Side-chain edits in a minibinder against a Prevotellaceae response regulator

A methionine on a target helix lay amid the modelled binding site, part of a nonpolar patch bordered by charged side chains. The target was a response regulator transcription factor from Prevotellaceae, and the binder was a 77-residue minibinder. All structures and binding outcomes were computed, and none came from measurement.

Target sequence: MLNCILIENDTSTAEKMSEYLGNIPFLSLTACCTNAIEAMKVIRNSHIDIAFINIRLPEMSGVEFAKMLPETLKVIFLVDNKAHAIEGYQVNAVDCLMNPANFEDILKAAAKAKACFTQTEKTPDLKNNSFIFIKSDYKVIKVNLSDILFIEGVKDYVKFYIDNGKQPIMSLMNMKELEKAITGDNFMRIHRSYIANLSKMDMIERMHLVYGELSIPISESYKENVLKYVAKHSI

Starting binder: PDYELELNKDEIRFYADGKLSFELDLDEPEEIDIYDIIEAQVALKMYKNKNKKKLSKEEIKEIKEMLKFLEEERKKQ

In silico complex, binder last:
């Protein structure tokens, strides 16, 4: 599942694009914005993989805005005029779509962007965050992400359950902020009180993730996401 | 939308329709992350472009100098 943003000033075009994007099974439309500053607020507060950007935005061209974004964020331009499509080459955009775009063309462009991430996933990346520092009491504790089983939210604290037989590490943190900070593909919010490392679970039984003798519930609102992860990793 | 900008060597504050939309304290020793820099650059460019006819030469120079400083900081990241 790839998160996308739409940046389009024209309401009619934005509504049609949003409808088509909602019908693409591997995309999740995080927001529709009308300008670059609105888009930056979403981008800094959410993980965004793909941006559909009108090449003409209020007070800043879409090309200029795209140049400022990290290369890991894939860009697809929306153009109203073929003459504007040439500008897209200067930014290494994944594709350019003519407005009004039909569903087939949008799907093709989105599939091109998806391929960029599939190719990256096949190559091991030693620069992934493989560890985090957790402030607990007066200590800063280094923890490998692969050693975390799951995280439990308890009022104003979180508990990190570690695969080493020791007691959970407690830290004064917000579950929502933590969910954003842990960017590993195997970490998922599964309950208002739990973030799970799905790569470390032993089994799913009766809507619970089982970690040895420990078991945590999957709430109904998160069930579909958990099942998608299981299907993706199923033979 | 009406944009307002408070800019000096130590801070950037950007307002949209009278509400504070973005602020960055350049004097803070805390971490300024890459997205703080990018958002500041976006805000400054949008403000300049919307108000180009209203801004004095001195104000435009000040904005351009801050954009140059932010780009140098971005390269350090």
């Amino acid at each position: 599942m790839l998160n996308c943003i739409l940046i389009e000033n024209d309401t009619s075009t934005a509504e049609k694009m949003s409808e088509y994007l909602g019908n693409i099974p591997f995309l999740s439309l995080t927001a529709c914005c009308t300008n670059a500053i609105e888009a930056m607020k979403v981008i800094r507060n959410s993980h965004i993989d793909i941006a559909f950007i009108n090449i003409r935005l209020p007070e800043m061209s879409g090309v200029e805005f795209a140049k400022m974004l990290p290369e890991t964020l894939k860009v697809i331009f929306l153009v109203d005029n073929k003459a504007h499509a040439i500008e897209g080459y200067q930014v290494n955009a994944v594709d350019c779509l003519m407005n009004p775009a039909n569903f087939e063309d949008i799907l093709k462009a989105a599939a091109k962007a998806k391929a960029c991430f599939t190719q990256t996933e096949k190559t091991p990346d030693l620069k992934n965050n493989s560890f985090i520092f957790i402030k607990s009491d007066y200590k800063v504790i280094k923890v490998n992400l692969s050693d975390i089983l799951f995280i439990e939210g308890v009022k104003d604290y979180v508990k990190f359950y570690i695969d080493n037989g020791k007691q959970p590490i407690m830290s004064l943190m917000n579950m929502k902020e933590l969910e954003k900070a842990i960017t590993g593909d195997n970490f998922m919010r599964i309950h208002r009180s739990y973030i799970a490392n799905l790569s470390k679970m032993d089994m799913i039984e009766r809507m619970h993730l089982v970690y040895g003798e420990l078991s945590i519930p999957i709430s109904e609102s998160y069930k579909e996401n958990v099942l998608k992860y299981v299907a993706k990793h199923s033979i | 939308p009406d944009y307002e900008l408070e800019l000096n060597k130590d801070e950037i504050r950007f307002y949209a329709d009278g509400k504070l939309s973005f602020e960055l304290d350049l004097d803070e020793p805390e971490e300024i992350d890459i997205y703080d820099i990018i958002e500041a650059q976006v805000a400054l460019k949008m403000y300049k472009n919307k108000n180009k006819k209203k801004l004095s030469k001195e104000e435009i120079k000040e904005i351009k100098e801050m954009l140059k400083f932010l780009e140098e900081e971005r390269k350090k990241q």

The binder's first helix supplied most of the starting interface. Its I38, V42 and M46 covered a patch formed by that methionine, M40, and target A36, I37, M60, F65 and M68. Binder D36 and E39 formed salt bridges with target R44, while binder K45 and K50 paired with target E64 and E59, respectively. At each step, a script edited the best binder so far, called the current lead.

In step 1, with D36E/V42I, predicted affinity went sharply down. Binder D36 had paired with target R44, and binder V42 had nestled among target A36, I37, M40, M60, F65 and M68. The variant could not be placed reliably on the target. Isoleucine may have crowded the valine's pocket, but the edits were not tested separately. The starting design remained the current lead.

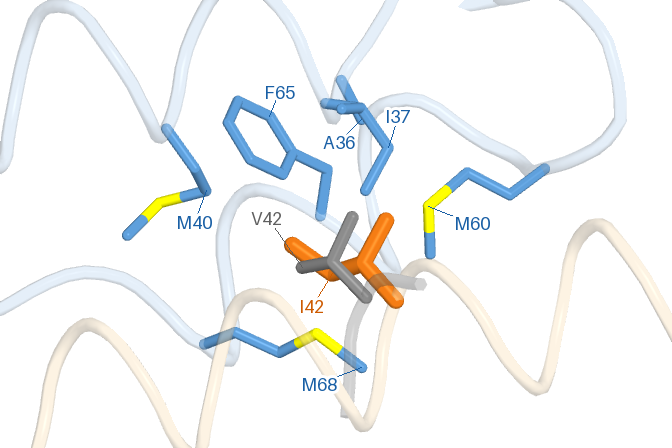
V42I among target A36, I37, M40, M60, F65 and M68, with the old side chain gray, the new one orange and target residues blue. The close-ups each come from a single predicted structure, whose polar contacts are dashed; the text goes by what most predictions agree on, which may be fewer bonds.

The Y3V/K50E variant of step 2 was predicted to be a severely impaired binder. Y3, on the binder's first strand, had grazed target E59, and binder K50 had formed a salt bridge with it. No dependable pose emerged, although replacing that lysine with glutamate plausibly turned attraction into repulsion. Both edits were dropped.

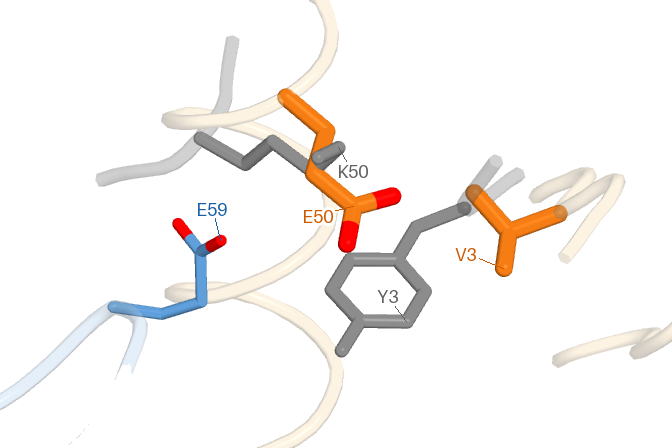
K50E and Y3V beside target E59.

Step 3 examined D36E/E72K, which enhanced predicted binding. Binder E36 only brushed target R44, in place of the former salt bridge, and binder S21 lost its hydrogen bonds to target K41. Position 72, on the binder's second helix, had no steady target contact before or after. The contacts did not explain the gain, but the tolerance of D36E here pointed to V42I as the likelier problem in step 1. This variant became the current lead.

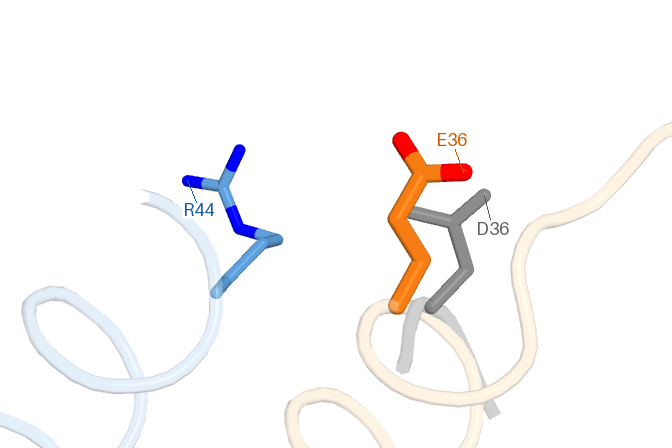
D36E beside target R44.

In step 4, V42F/M46H made predicted binding far weaker. Binder V42 had occupied the nonpolar pocket, and binder M46, a helical turn away, had stretched across target N35, A36, I37, E59 and M60. The variant's placement was uncertain. Phenylalanine may have been too bulky, and histidine too polar and rigid to replace methionine. Neither was kept.

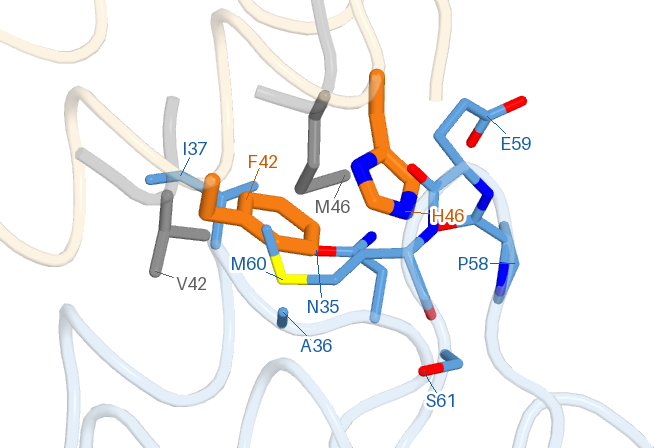
V42F and M46H, laid onto the earlier design's pose, with target N35, A36, I37, P58, E59, M60 and S61.

For V42A/A43T in step 5, computed affinity fell steeply, and no reliable pose was found. Alanine at binder position 42 would be expected to leave space against target M40, M60 and F65. Binder A43 had lain at the edge of contact with target I37, where a branched threonine might fit poorly or weaken the helix. Either edit could have contributed, and the current lead stood.

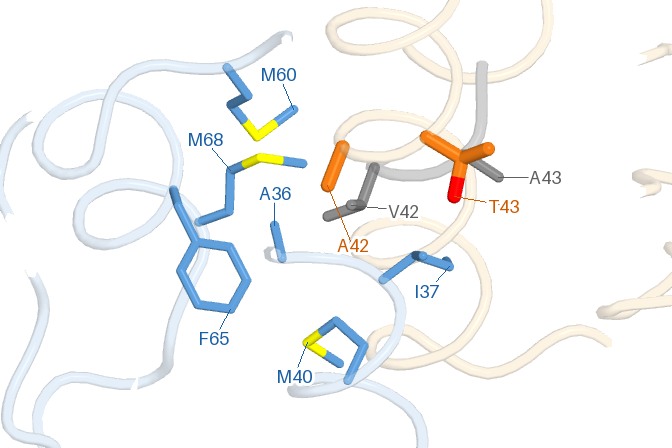
V42A and A43T, laid onto the earlier design's pose, with target A36, I37, M40, M60, F65 and M68.

Step 6 produced Y35R/Q41S/K45Q, a much poorer binder by prediction. The ring of binder Y35 had rested on target I43, R44 and P70. Arginine still met R44 and hydrogen-bonded to the I43 backbone, but left P70. Binder S41 retained contact with target M68, while binder Q45 lay against target M60 and M68 without the salt bridge to E64. Losing the ring and that charge pair may have outweighed a new bridge between binder E36 and target R44. The edits were discarded.

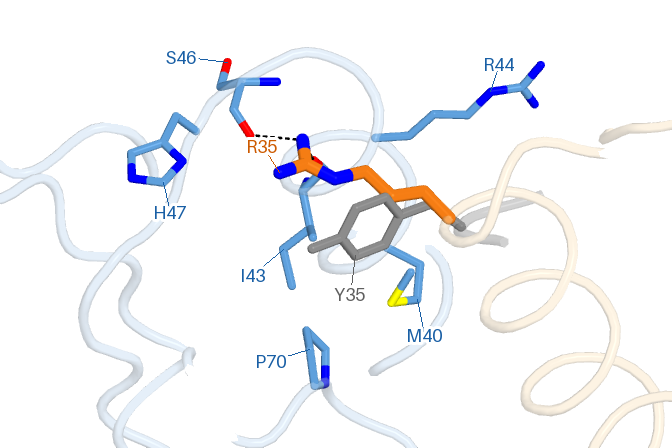
Y35R with target M40, I43, R44, S46, H47 and P70.

Step 7 tested E39L/Q41E, and modelled binding was greatly diminished. At binder position 39, leucine touched target M40, K41 and R44 but could not reproduce glutamate's salt bridge to R44. Binder E41 still met target M68, although it brought a negative charge near target E64. The bridge from binder K50 to target E59 also disappeared. Poorer charge matching was a plausible cause, and the current lead was unchanged.

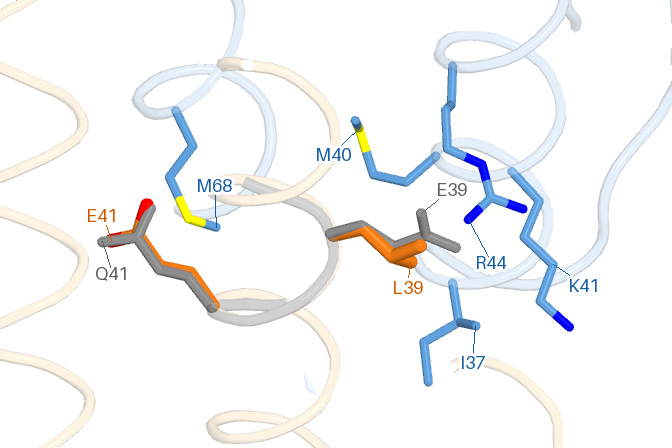
E39L and Q41E with target I37, M40, K41, R44 and M68.

In step 8, E39D/K45N/R74K made computed binding much weaker. Binder D39 preserved the salt bridge to target R44 but no longer lay against that side chain, and binder N45 lost the bridge to target E64. On the second helix, binder K74 kept a hydrogen bond to the backbone of target M68 without arginine's packing. Binder V42 also lost target I37, and binder M46 lost target N35 and A36, suggesting that the helix sat less snugly. The variant was set aside.

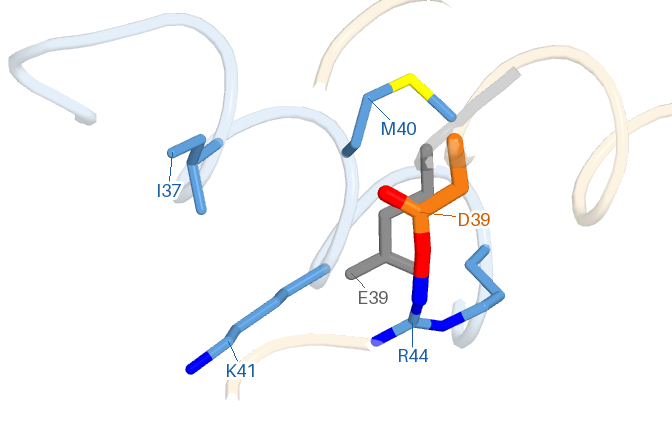
E39D with target I37, M40, K41 and R44.

With E36K/M46Q in step 9, predicted affinity dropped sharply. Binder Q46 retained target I37 and E59 but gave up methionine's contacts with N35, A36 and M60, as might be expected of a polar amide on a partly nonpolar surface. Binder K36 only grazed target R44, as the glutamate had, but now put like charges close together. Binder K50 also lost its bridge to target E59. Neither edit was carried forward.

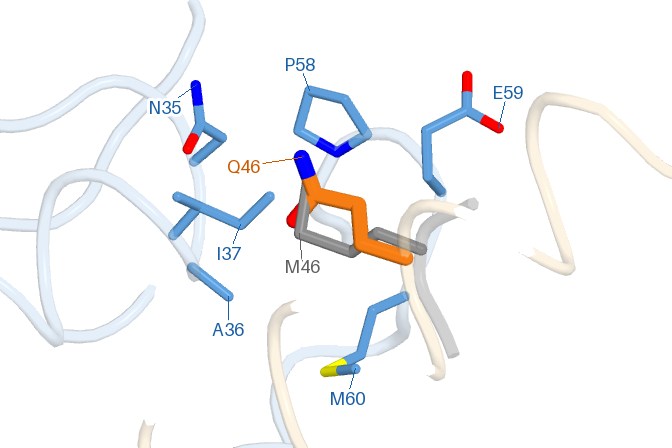
M46Q with target N35, A36, I37, P58, E59 and M60.

The V42S/R74K variant of step 10 was modelled as a greatly impaired binder, with no trustworthy pose. Binder R74 had touched target M68 and hydrogen-bonded to its backbone. Serine in place of binder V42 would underfill the pocket and bury a hydroxyl among nonpolar groups, a reading consistent with the earlier losses whenever this valine was replaced. The current lead was retained.

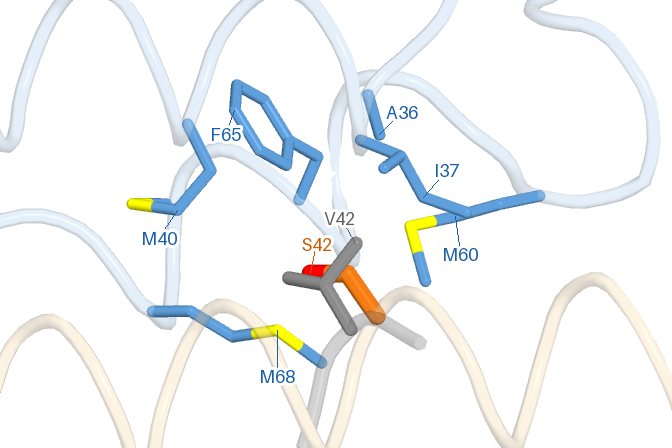
V42S among target A36, I37, M40, M60, F65 and M68.

Step 11 examined Q41W/N49G, which greatly reduced predicted binding. Binder Q41 had leaned on target M68, and binder N49 had touched target E59 and hydrogen-bonded to its backbone. The new contacts could not be established. Tryptophan may have crowded the interface, while glycine removed the hydrogen-bonding side chain and may have loosened the helix. Both edits were dropped.

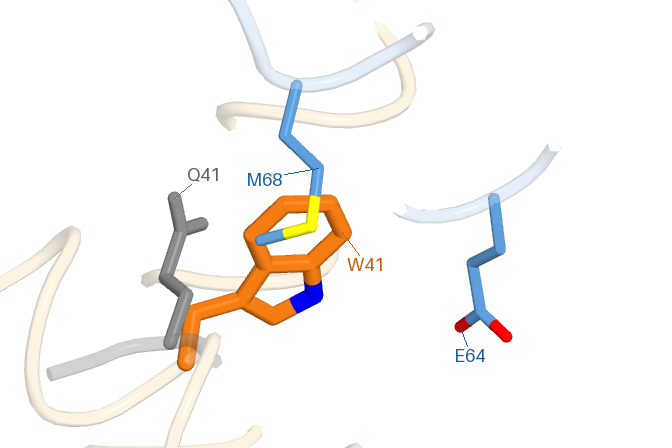
Q41W, laid onto the earlier design's pose, with target E64 and M68.

In step 12, P1S/S21Q/F22M made predicted binding stronger. On the binder's third strand, M22 settled against target I37, whereas F22 had made no steady target contact. Binder Q21 skimmed target I37 and K41 much as serine had, and binder position 1 stayed out of the interface. Binder Y3 gained a hydrogen bond to target E59. The flexible methionine may have extended the nonpolar contact, though its effect was not isolated. All three edits entered the current lead.

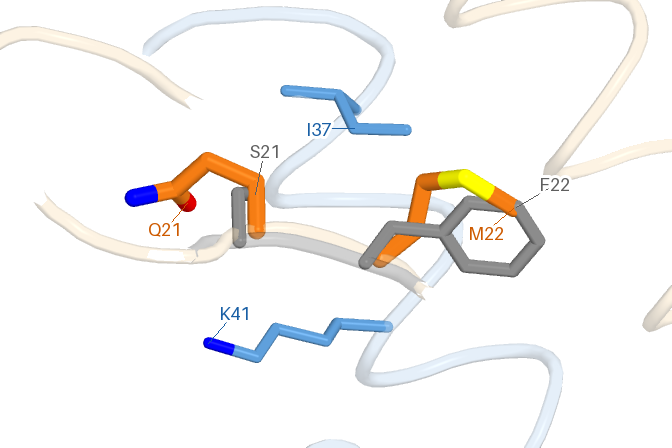
S21Q and F22M with target I37 and K41, the old binder laid onto the new pose.

For E23D/E36F/I38W in step 13, expected affinity was far lower. Binder position 23 made no lasting target contact in either form, and binder F36 lay on target R44 as E36 now did in the current lead. Binder W38 kept target M40 but traded M68 for P70. Binder Y35, Q41 and V42 lost target P70, M68 and M40, respectively, suggesting that the large indole displaced its neighbours. The variant was not kept.

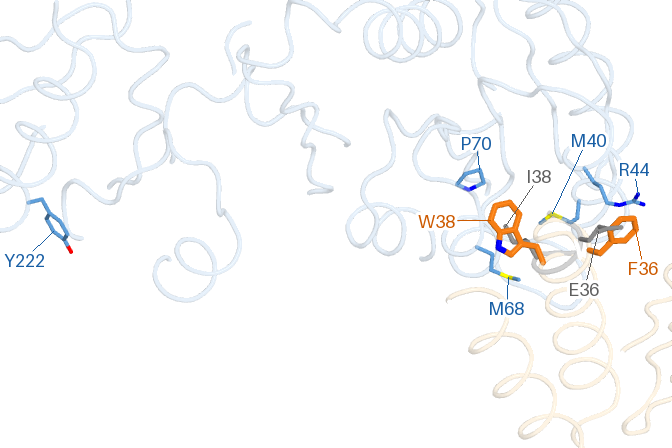
I38W and E36F with target M40, R44, M68, P70 and Y222.

Step 14 gave the A16I/R74K variant, predicted to be an improved binder. On the binder's second strand, I16 just reached target I37, where alanine had made no steady contact. Binder K74 kept only a light touch on target M68, without the backbone hydrogen bond. Target E59 also lost its hydrogen bond from binder Y3 and its salt bridge with binder K50. These contacts did not account for the gain, but R74K now seemed an unlikely main cause of the losses in steps 8 and 10. The variant became the current lead.

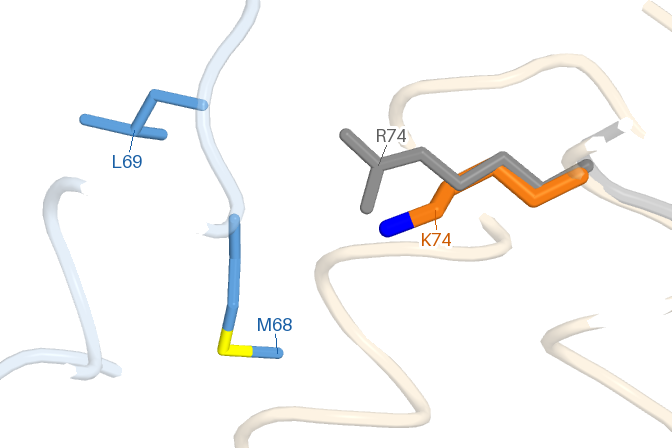
R74K beside target M68 and L69.

Step 15 tested I16Q/I38F/M46E, and computed binding was severely diminished. Binder I16 had brushed target I37, binder I38 had covered target M40 and M68, and binder M46 had spanned target N35, I37, E59 and M60. No reliable pose resulted. A glutamate beside target E59 would probably be repelled, and phenylalanine may have crowded position 38, as suspected for tryptophan. The current lead stood.

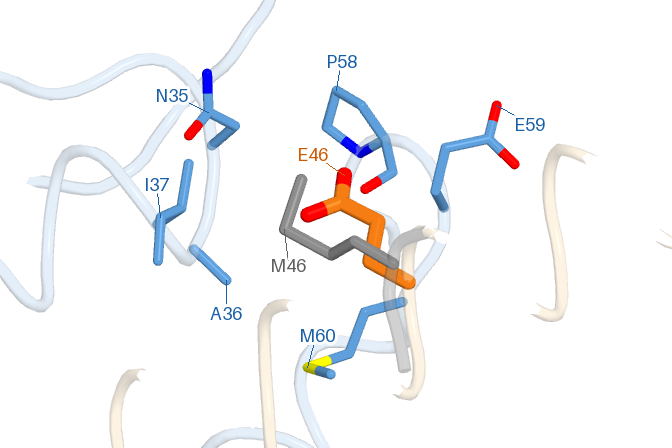
M46E, laid onto the earlier design's pose, with target N35, A36, I37, P58, E59 and M60.

In step 16, I16V/E39V/K50Y made modelled binding far weaker. Binder V39 kept target M40 but lost both the packing and the salt bridge with R44. Binder V16 and M22 no longer held contact with target I37, while binder Y50 preserved lysine's packing and backbone hydrogen bond with target E59. New bridges from binder D33 and E36 to target R44 apparently did not compensate, and the edits were discarded.

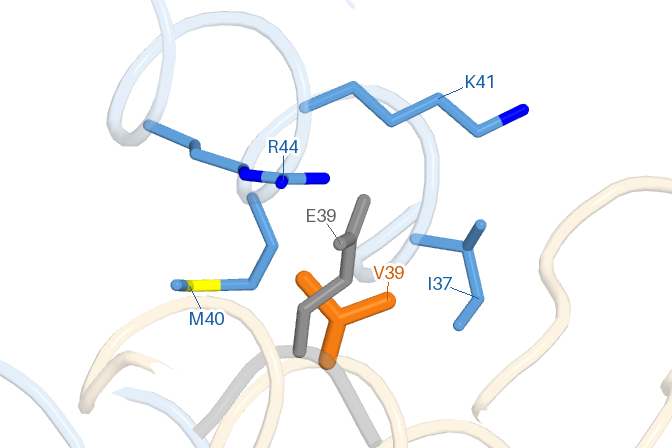
E39V with target I37, M40, K41 and R44.

With Q41I/K50G in step 17, predicted affinity went steeply down. Binder I41 still met target M68. Binder G50 kept the backbone hydrogen bond to target E59 but had no side chain to rest against it. Binder K45 lost target M68, and binder M46 lost target M60. Both new residues favor helices less than those they replaced, glycine especially, which may have unsettled the interface. Neither was adopted.

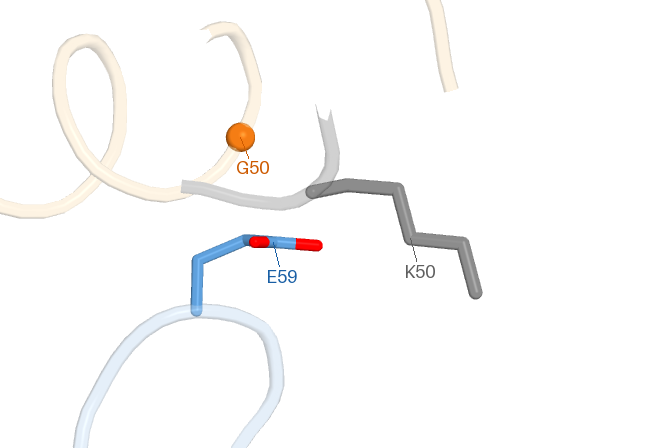
K50G beside target E59.

The best design overall came from step 14 and carried P1S/A16I/S21Q/F22M/D36E/E72K/R74K. It was predicted to bind far better than the starting design, with a confidently modelled interface.

Final binder: SDYELELNKDEIRFYIDGKLQMELDLDEPEEIDIYEIIEAQVALKMYKNKNKKKLSKEEIKEIKEMLKFLEKEKKKQ

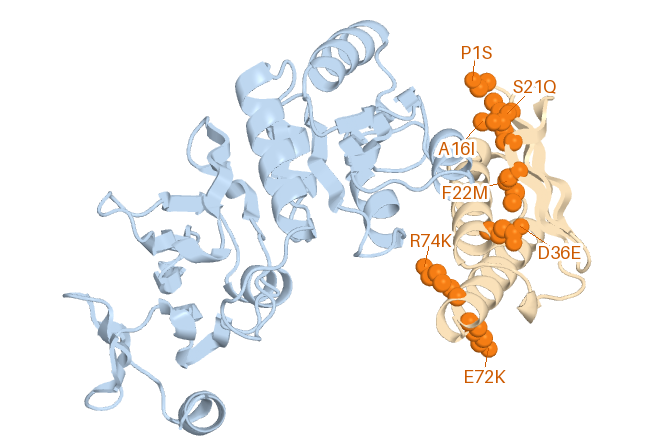
The whole final complex, with the target pale blue, the binder pale orange and side chains that differ from the start as orange spheres.

The predictions favored a binder helix with closely fitted nonpolar side chains: V42 in the pocket around target M40, M60 and F65, I38 over target M40 and M68, and a flexible M46 across target I37 and M60. Around these, they favored an aromatic Y35 against target I43, R44 and P70, an acidic E39 long enough to both pair with and lie along target R44, and a basic K45 facing target E64. Binder Q41 rested on target M68, while binder N49 and K50 supplied hydrogen bonds and packing at target E59. The predicted gains came from peripheral edits that spared these residues, and the final model had binder F14 and M22 against target I37.

Because edits always came in groups, each positional preference remained an inference. The predictions disfavored variants with a larger, smaller or polar residue at binder position 42, an aromatic ring at 38, or a polar or charged residue at 46. They likewise disfavored shortening or neutralizing E39, removing the charge of K45, placing acidic groups against target E59, and putting glycine in the interface helix.